# Fitting a nanobody to a SnoaL-like protein

How can a binder cover a surface where nonpolar and charged side chains lie close together? The site on this SnoaL-like domain-containing protein, from an unclassified Rhodococcus, poses that problem across strands, loops and part of a helix. All structures and outcomes here are computed predictions, with no binding measurements behind them.

Target: MMTVPSSVTRLEAAINSHNAEEIAACFSLDYVSEVPQYPVRNFIGRETVERNWTKLLARTPDLRARVLRSAINGGEVWSEWEMEGSTTDGAPAVIAGPVIWRTDADGLISWARFYLDPVTSDPTPLP

Starting nanobody: DVQLVESGGGLVQPGGSLRLSCAASESISSEDLMAWYRQGPGEQRELVAVILDDGTEIYADSVKGRFTISRDNAKNMVYLLMSNLRPEDTAVYYCNRYNKKPWGQGTQVTVSS

The two are predicted to dock like this:
Amino acid sequence: MMTVPSSVTRLEAAINSHNAEEIAACFSLDYVSEVPQYPVRNFIGRETVERNWTKLLARTPDLRARVLRSAINGGEVWSEWEMEGSTTDGAPAVIAGPVIWRTDADGLISWARFYLDPVTSDPTPLP
Amino acid sequence: DVQLVESGGGLVQPGGSLRLSCAASESISSEDLMAWYRQGPGEQRELVAVILDDGTEIYADSVKGRFTISRDNAKNMVYLLMSNLRPEDTAVYYCNRYNKKPWGQGTQVTVSS
Repeated sequence: MMTVPSSVTRLEAAINSHNAEEIAACFSLDYVSEVPQYPVRNFIGRETVERNWTKLLARTPDLRARVLRSAINGGEVWSEWEMEGSTTDGAPAVIAGPVIWRTDADGLISWARFYLDPVTSDPTPLP
Repeated sequence: DVQLVESGGGLVQPGGSLRLSCAASESISSEDLMAWYRQGPGEQRELVAVILDDGTEIYADSVKGRFTISRDNAKNMVYLLMSNLRPEDTAVYYCNRYNKKPWGQGTQVTVSS
């Protein structure tokens, strides 16, 4: 039985609405953001979510997101994402990876670990 | 049910430092983030810092570079070292598990010349 958590469905729809305020509304006011591979990108607050997504949507105005799969593990929601679009100069942009989060009592994303990264368009084969 | 007691607040001049302490009544789950919040006069309570069990520290922009959160799991203690204090840091400071209730009484920090 596959059930997509409502927090995942809401964020996917919000991203595809291209509305940074709607995206930020998926997150709690005191949202804690972890980027484990780049800890300098860690932050607190819904306001920073809105600011970051405003910038991303401006650079990739055709961005589309889709969730490939999701799961619940204890108190955590796991989801696998792919986002595709073009930068304003026409170059392809692909962002992919998993995200792991918890929600608060209101169902808002309160703490997330983001592993989303740009996908190179012309990768070199591994040695 | 974990009880948390804040202490170490006081009156300090701008540019000064204080260290707040938070004593927990029992061991805190490794799944919980420990947090410091503050509430200024007429304001909503806001999160200023969290620390994870693995020692990762995350700060609100308003305090980054000036405040340091730490924890001592052996003593069930969480600390907030506040440096270069400003009048806008005046608030009641609360320690808690992130997104958990209830709240303690907090400890008052007043930054005034």

Residues are numbered sequentially along each chain, without an antibody numbering scheme, and belong to the binder unless marked as the target's.

Initially, L33 in CDR1 and L52 in CDR2 lie against target W111, V50 meets target V32, and I58 covers target N42, F43 and I44. Y98 in CDR3 and the framework residue L47 reach target D30, while D61 forms a salt bridge with target R51. Each mutant is made from, and compared with, the best design so far, called the reference.

## Position 33 and the CDR2 surface

As far as binding the target goes, L33→F is predicted to be beneficial. Both side chains rest on target W111, but an aromatic ring plausibly covers the flat indole better, even though L52 loses its contact there. This mutant becomes the reference.

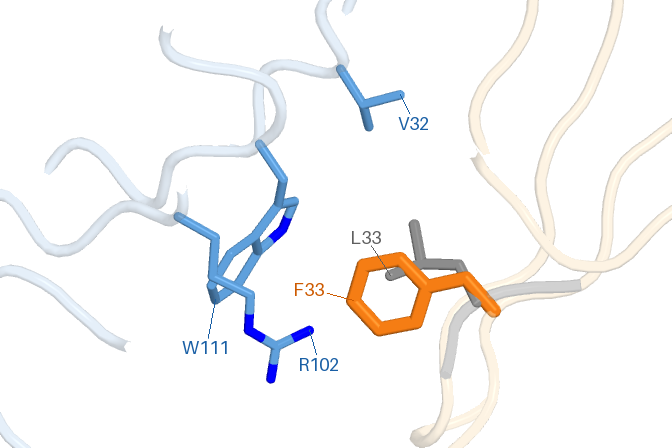
L33→F near target V32, R102 and W111, with the old side chain gray, the new one orange and target residues blue. Throughout, dashed lines are the polar contacts of just the one model drawn; the text counts only contacts that most of the models share.

With the reference as the baseline, F33→Y/L52→F sharply lowers predicted affinity. F33 lay against target W111 and L52 against target E34, but the mutant cannot be placed reliably on the target. Either enlarged side chain could be responsible.

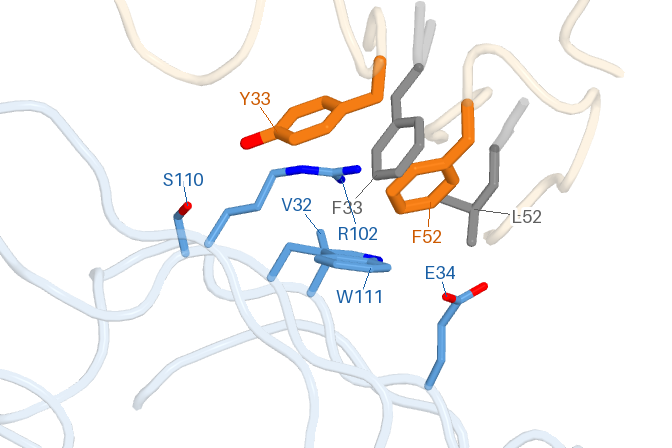
F33→Y/L52→F with target V32, E34, R102 and W111.

For the I58→S mutant, predicted affinity falls steeply. No dependable binding arrangement emerges. Serine is small and polar, and probably cannot replace the nonpolar cover that this CDR2 isoleucine gives target N42, F43 and I44.

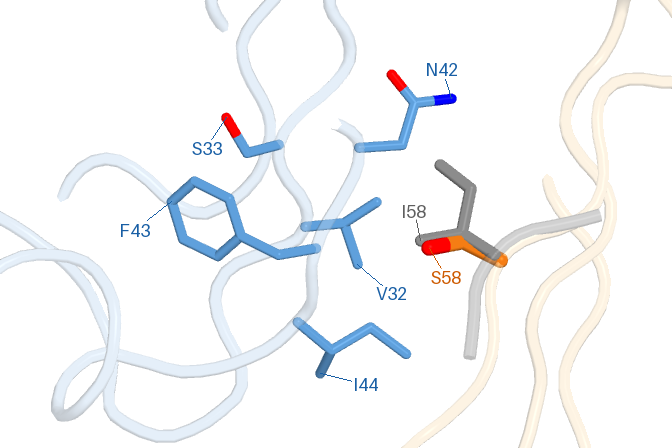
I58→S beside target N42, F43 and I44.

After D54→P, the binder is expected to hold the target more tightly than the reference does. The CDR2 aspartate sat near another negative charge, target E34, whereas proline makes no lasting contact. Relief of repulsion is a likely explanation, perhaps helped by a stiffer loop. The change is kept.

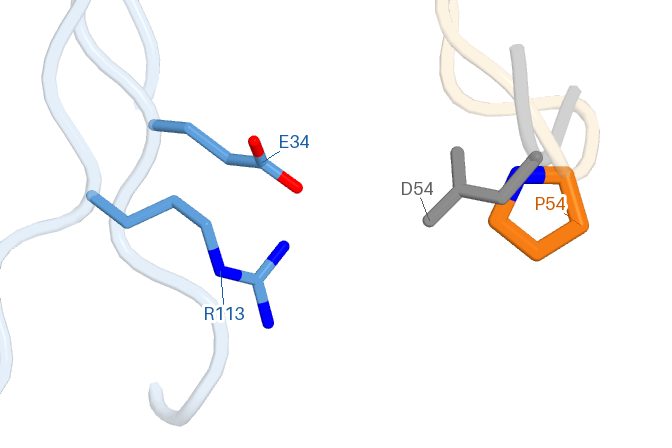
D54→P with target E34 and R113.

In binding terms, F33→M/V50→L/Y98→Q is predicted to be highly detrimental. M33 still reaches target W111, adding target R102, and L50 still meets target V32. Q98 keeps tyrosine's hydrogen bond to the backbone of target S110 but loses the one to target D30, along with the packing against target V32 and S110. Y37 gains a bond to target D30. Losing two aromatic rings may be costly, though no single change can be blamed.

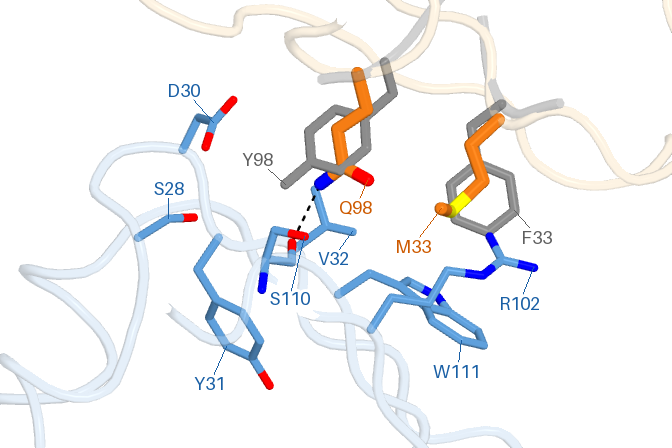
F33→M and Y98→Q with target D30, V32, R102, S110 and W111.

Against the reference, V50→L/I58→L/Y59→F greatly reduces computed affinity. The complex no longer takes a well-defined form. Y59 only grazed target I44, so suspicion falls on the two leucines, whose branching may fit poorly over target V32 and the target's N42–I44 loop.

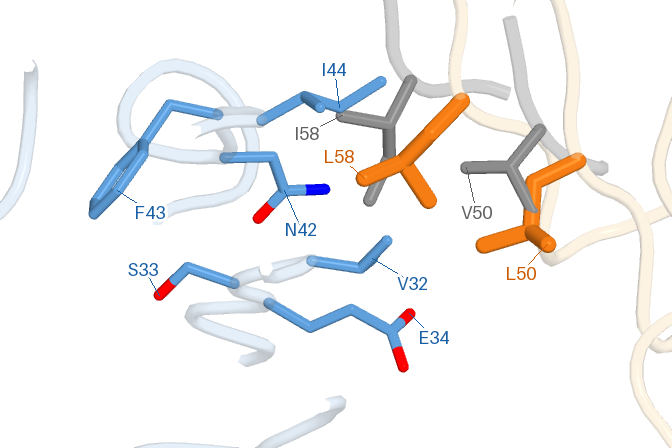
V50→L and I58→L with target V32, N42, F43 and I44.

For F33→Y alone, predicted affinity drops sharply. The new hydroxyl allows a hydrogen bond to target E34, but packing on target W111 disappears. L52 also leaves target E34 and Y98 stops packing against target S110, while D61 gains a bond to target T48. Accommodating the hydroxyl seems to disturb the fit, which could also account for the earlier F33→Y/L52→F result.

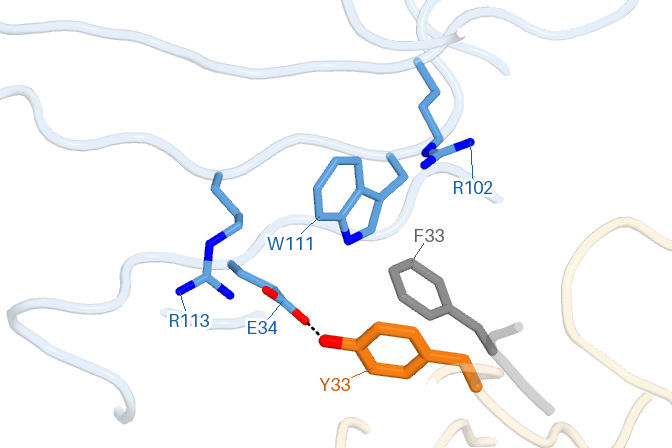
F33→Y among target E34, R102, W111 and R113.

## CDR3 and the rim of the interface

After E57→R/Y98→H, the modelled binder grips the target more tightly than the reference does. Position 57 in CDR2 has no persistent contact before or after. H98 gives up the backbone bond to target S110 but keeps that to target D30, and still packs against target V32 and S110. Y37 and N99 now both hydrogen-bond to target D30. The smaller ring may let them approach, although the charge reversal could also contribute. Both changes carry forward.

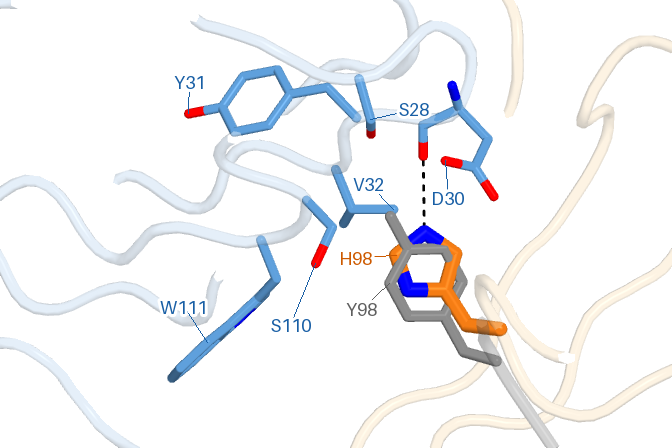
Y98→H with target D30, V32 and S110.

As far as binding goes, D53→P is predicted to be neutral. Neither residue at this CDR2 position engages the target steadily. N99 loses contacts with target D30 and S110 at no evident cost, and the reference stands.

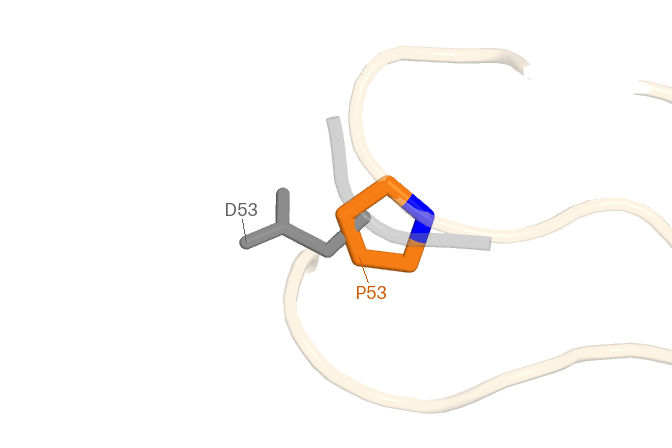
D53→P, with no target residue close enough to be drawn.

Taking the reference as the baseline, E31→S leaves predicted affinity about level. This CDR1 glutamate, whose backbone initially bonded to target R102, now only brushes it, as does serine. Its charge appears to add little, and the change is not adopted.

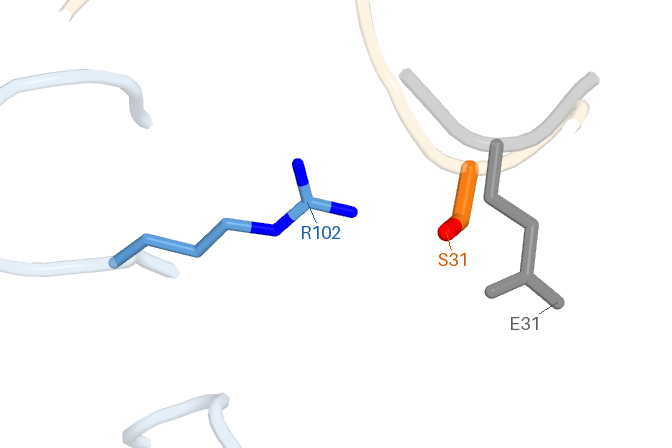
E31→S near target R102.

For the Y59→N mutant, computed affinity stays essentially unchanged. Both residues make only glancing contact with target I44, so the ring seems dispensable. The reference keeps its tyrosine.

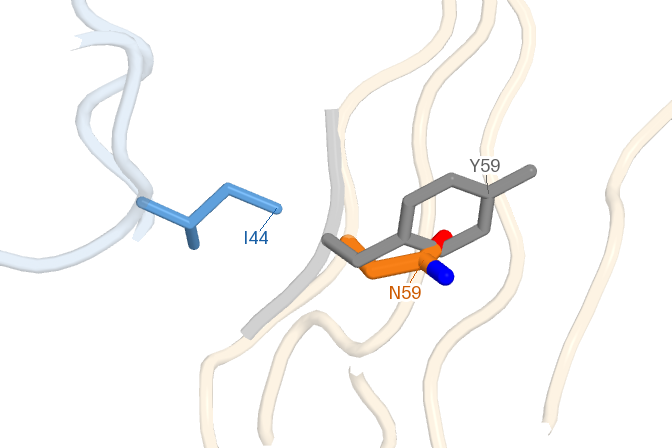
Y59→N near target I44.

After L52→R/T56→D/N99→W, the binder is predicted to hold on more loosely than the reference does. R52 trades packing on target V32 and E34 for a salt bridge to the latter, but approaches the positive target R113. D56 brings negative charge near target E34. W99 loses asparagine's hydrogen bond to target D30 and most of its packing. These costs apparently outweigh the salt bridge and new F33 contacts with target V32 and E34.

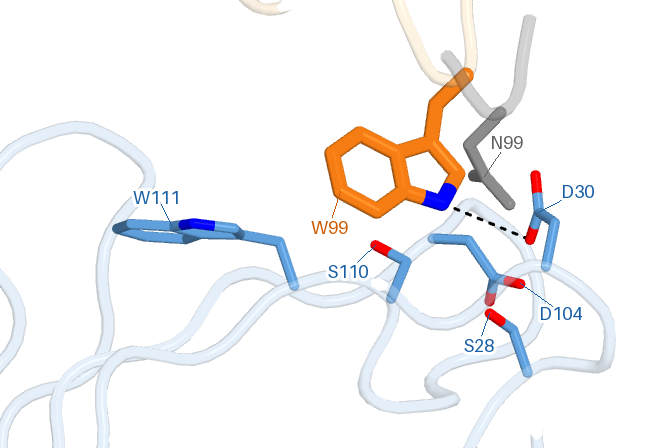
N99→W with target D30, D104, S110 and W111.

For binding, D53→P/G55→P/K100→S is predicted to be beneficial. None of these positions touches the target consistently, before or after, so contacts do not explain the gain. Consecutive prolines may stiffen CDR2, or removing the CDR3 lysine may help; D53→P alone was neutral. All three changes enter the reference.

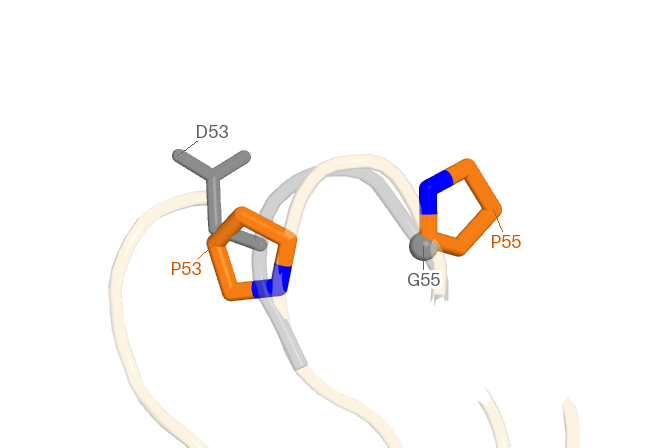
D53→P and G55→P, with no target residue near enough to appear.

Relative to the reference, E31→K/H98→P/S100→K severely lowers predicted affinity. Positions 31 and 100 remain out of steady contact. P98 loses histidine's contacts with target D30, V32 and S110, and Y37 and the N99 backbone lose their bonds to target D30. Proline, with its constrained backbone and no hydrogen-bond donor, is the likeliest cause, though it is not tested alone.

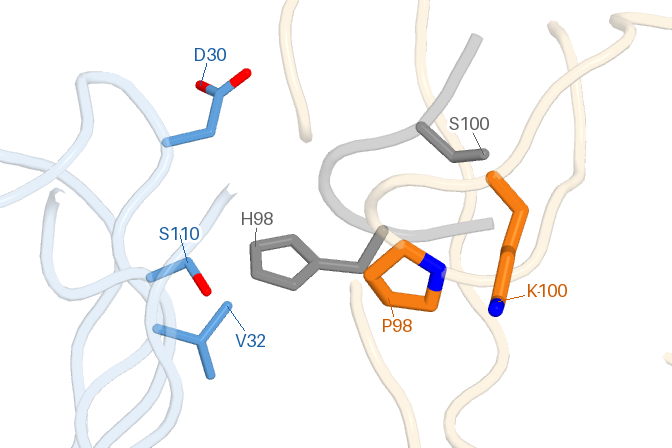
H98→P and S100→K with target D30, V32 and S110.

## The strand face around target V32 and W111

For the V50→Y mutant, predicted affinity falls a long way. The model finds no convincing way to seat the binder. Valine lies directly against target V32, where there is probably too little room for tyrosine.

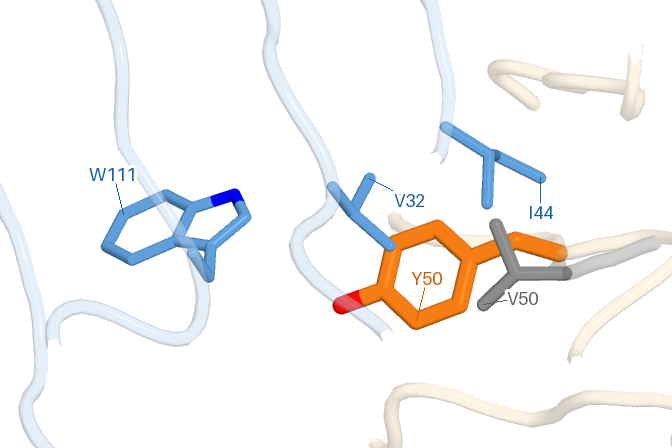
V50→Y among target V32, I44 and W111.

After F33→Y/T56→R/I58→N, the binder is expected to hold the target far more loosely than the reference does. Y33 stays on target W111 this time and bonds to target R102. R56 pairs with target E34 but nears target R113, and L52 loses its packing. N58 bonds to target E34 and N42 and touches target V32 and I44, but leaves target F43. The added polar contacts do not rescue a mutant altered at two sensitive positions.

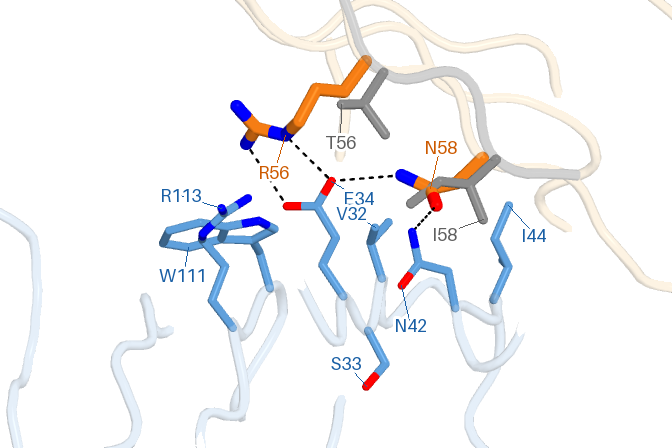
T56→R and I58→N with target V32, E34, N42, I44 and R113.

As far as binding goes, F33→W is predicted to be strongly detrimental. Tryptophan retains contact with target W111 and adds target R102, while N99 gains a bond to target S110. However, Y37 and the N99 backbone lose their hold on target D30, suggesting that the larger ring shifts the binder.

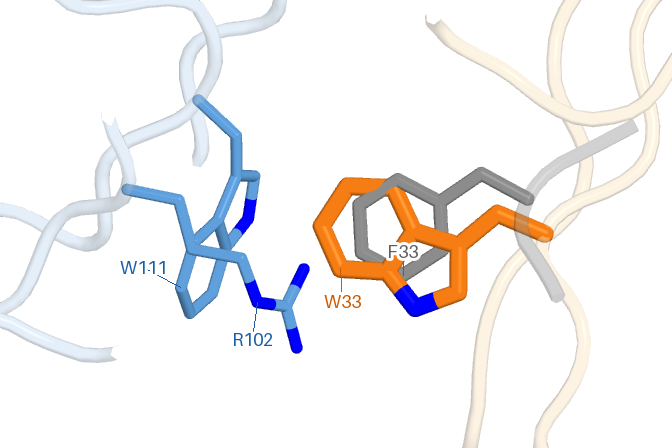
F33→W beside target R102 and W111.

## The assembled interface

The best design carries L33→F/D53→P/D54→P/G55→P/E57→R/Y98→H/K100→S. Its modelled interface is well defined, and it is predicted to bind far better than the starting nanobody.

Final nanobody: DVQLVESGGGLVQPGGSLRLSCAASESISSEDFMAWYRQGPGEQRELVAVILPPPTRIYADSVKGRFTISRDNAKNMVYLLMSNLRPEDTAVYYCNRHNSKPWGQGTQVTVSS

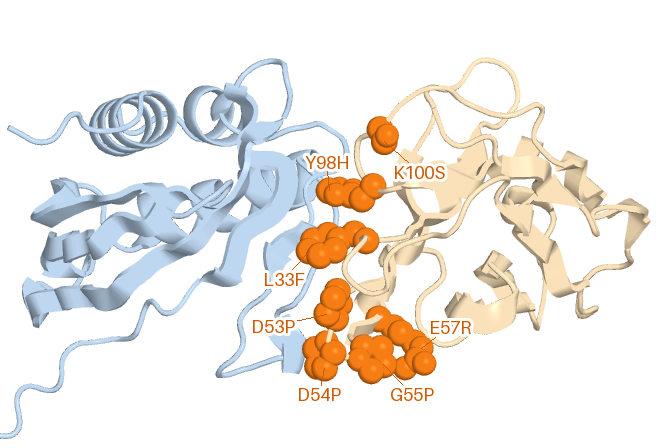
The final complex, with the target pale blue, the binder pale orange and side chains that differ from the start as orange spheres.

## What the target wants

The predictions favor closely sized nonpolar side chains: phenylalanine at 33 against target W111, valine at 50 against target V32, and isoleucine at 58 over target N42, F43 and I44. They also favor a compact polar ring at 98, with H98, Y37 and N99 hydrogen-bonding to target D30. L47, L52 and the D61 salt bridge to target R51 complete the interface, though none is varied alone.

Positions 31 and 59 tolerate smaller polar residues, and the CDR2 turn accepts prolines. The predictions argue against extra bulk at 33 or 50, small polar residues at 58, negative charge near target E34, and changes that strip the bonds from 37 and 98 to target D30. Here, a new hydrogen bond or salt bridge is not expected to repay the loss of a good fit.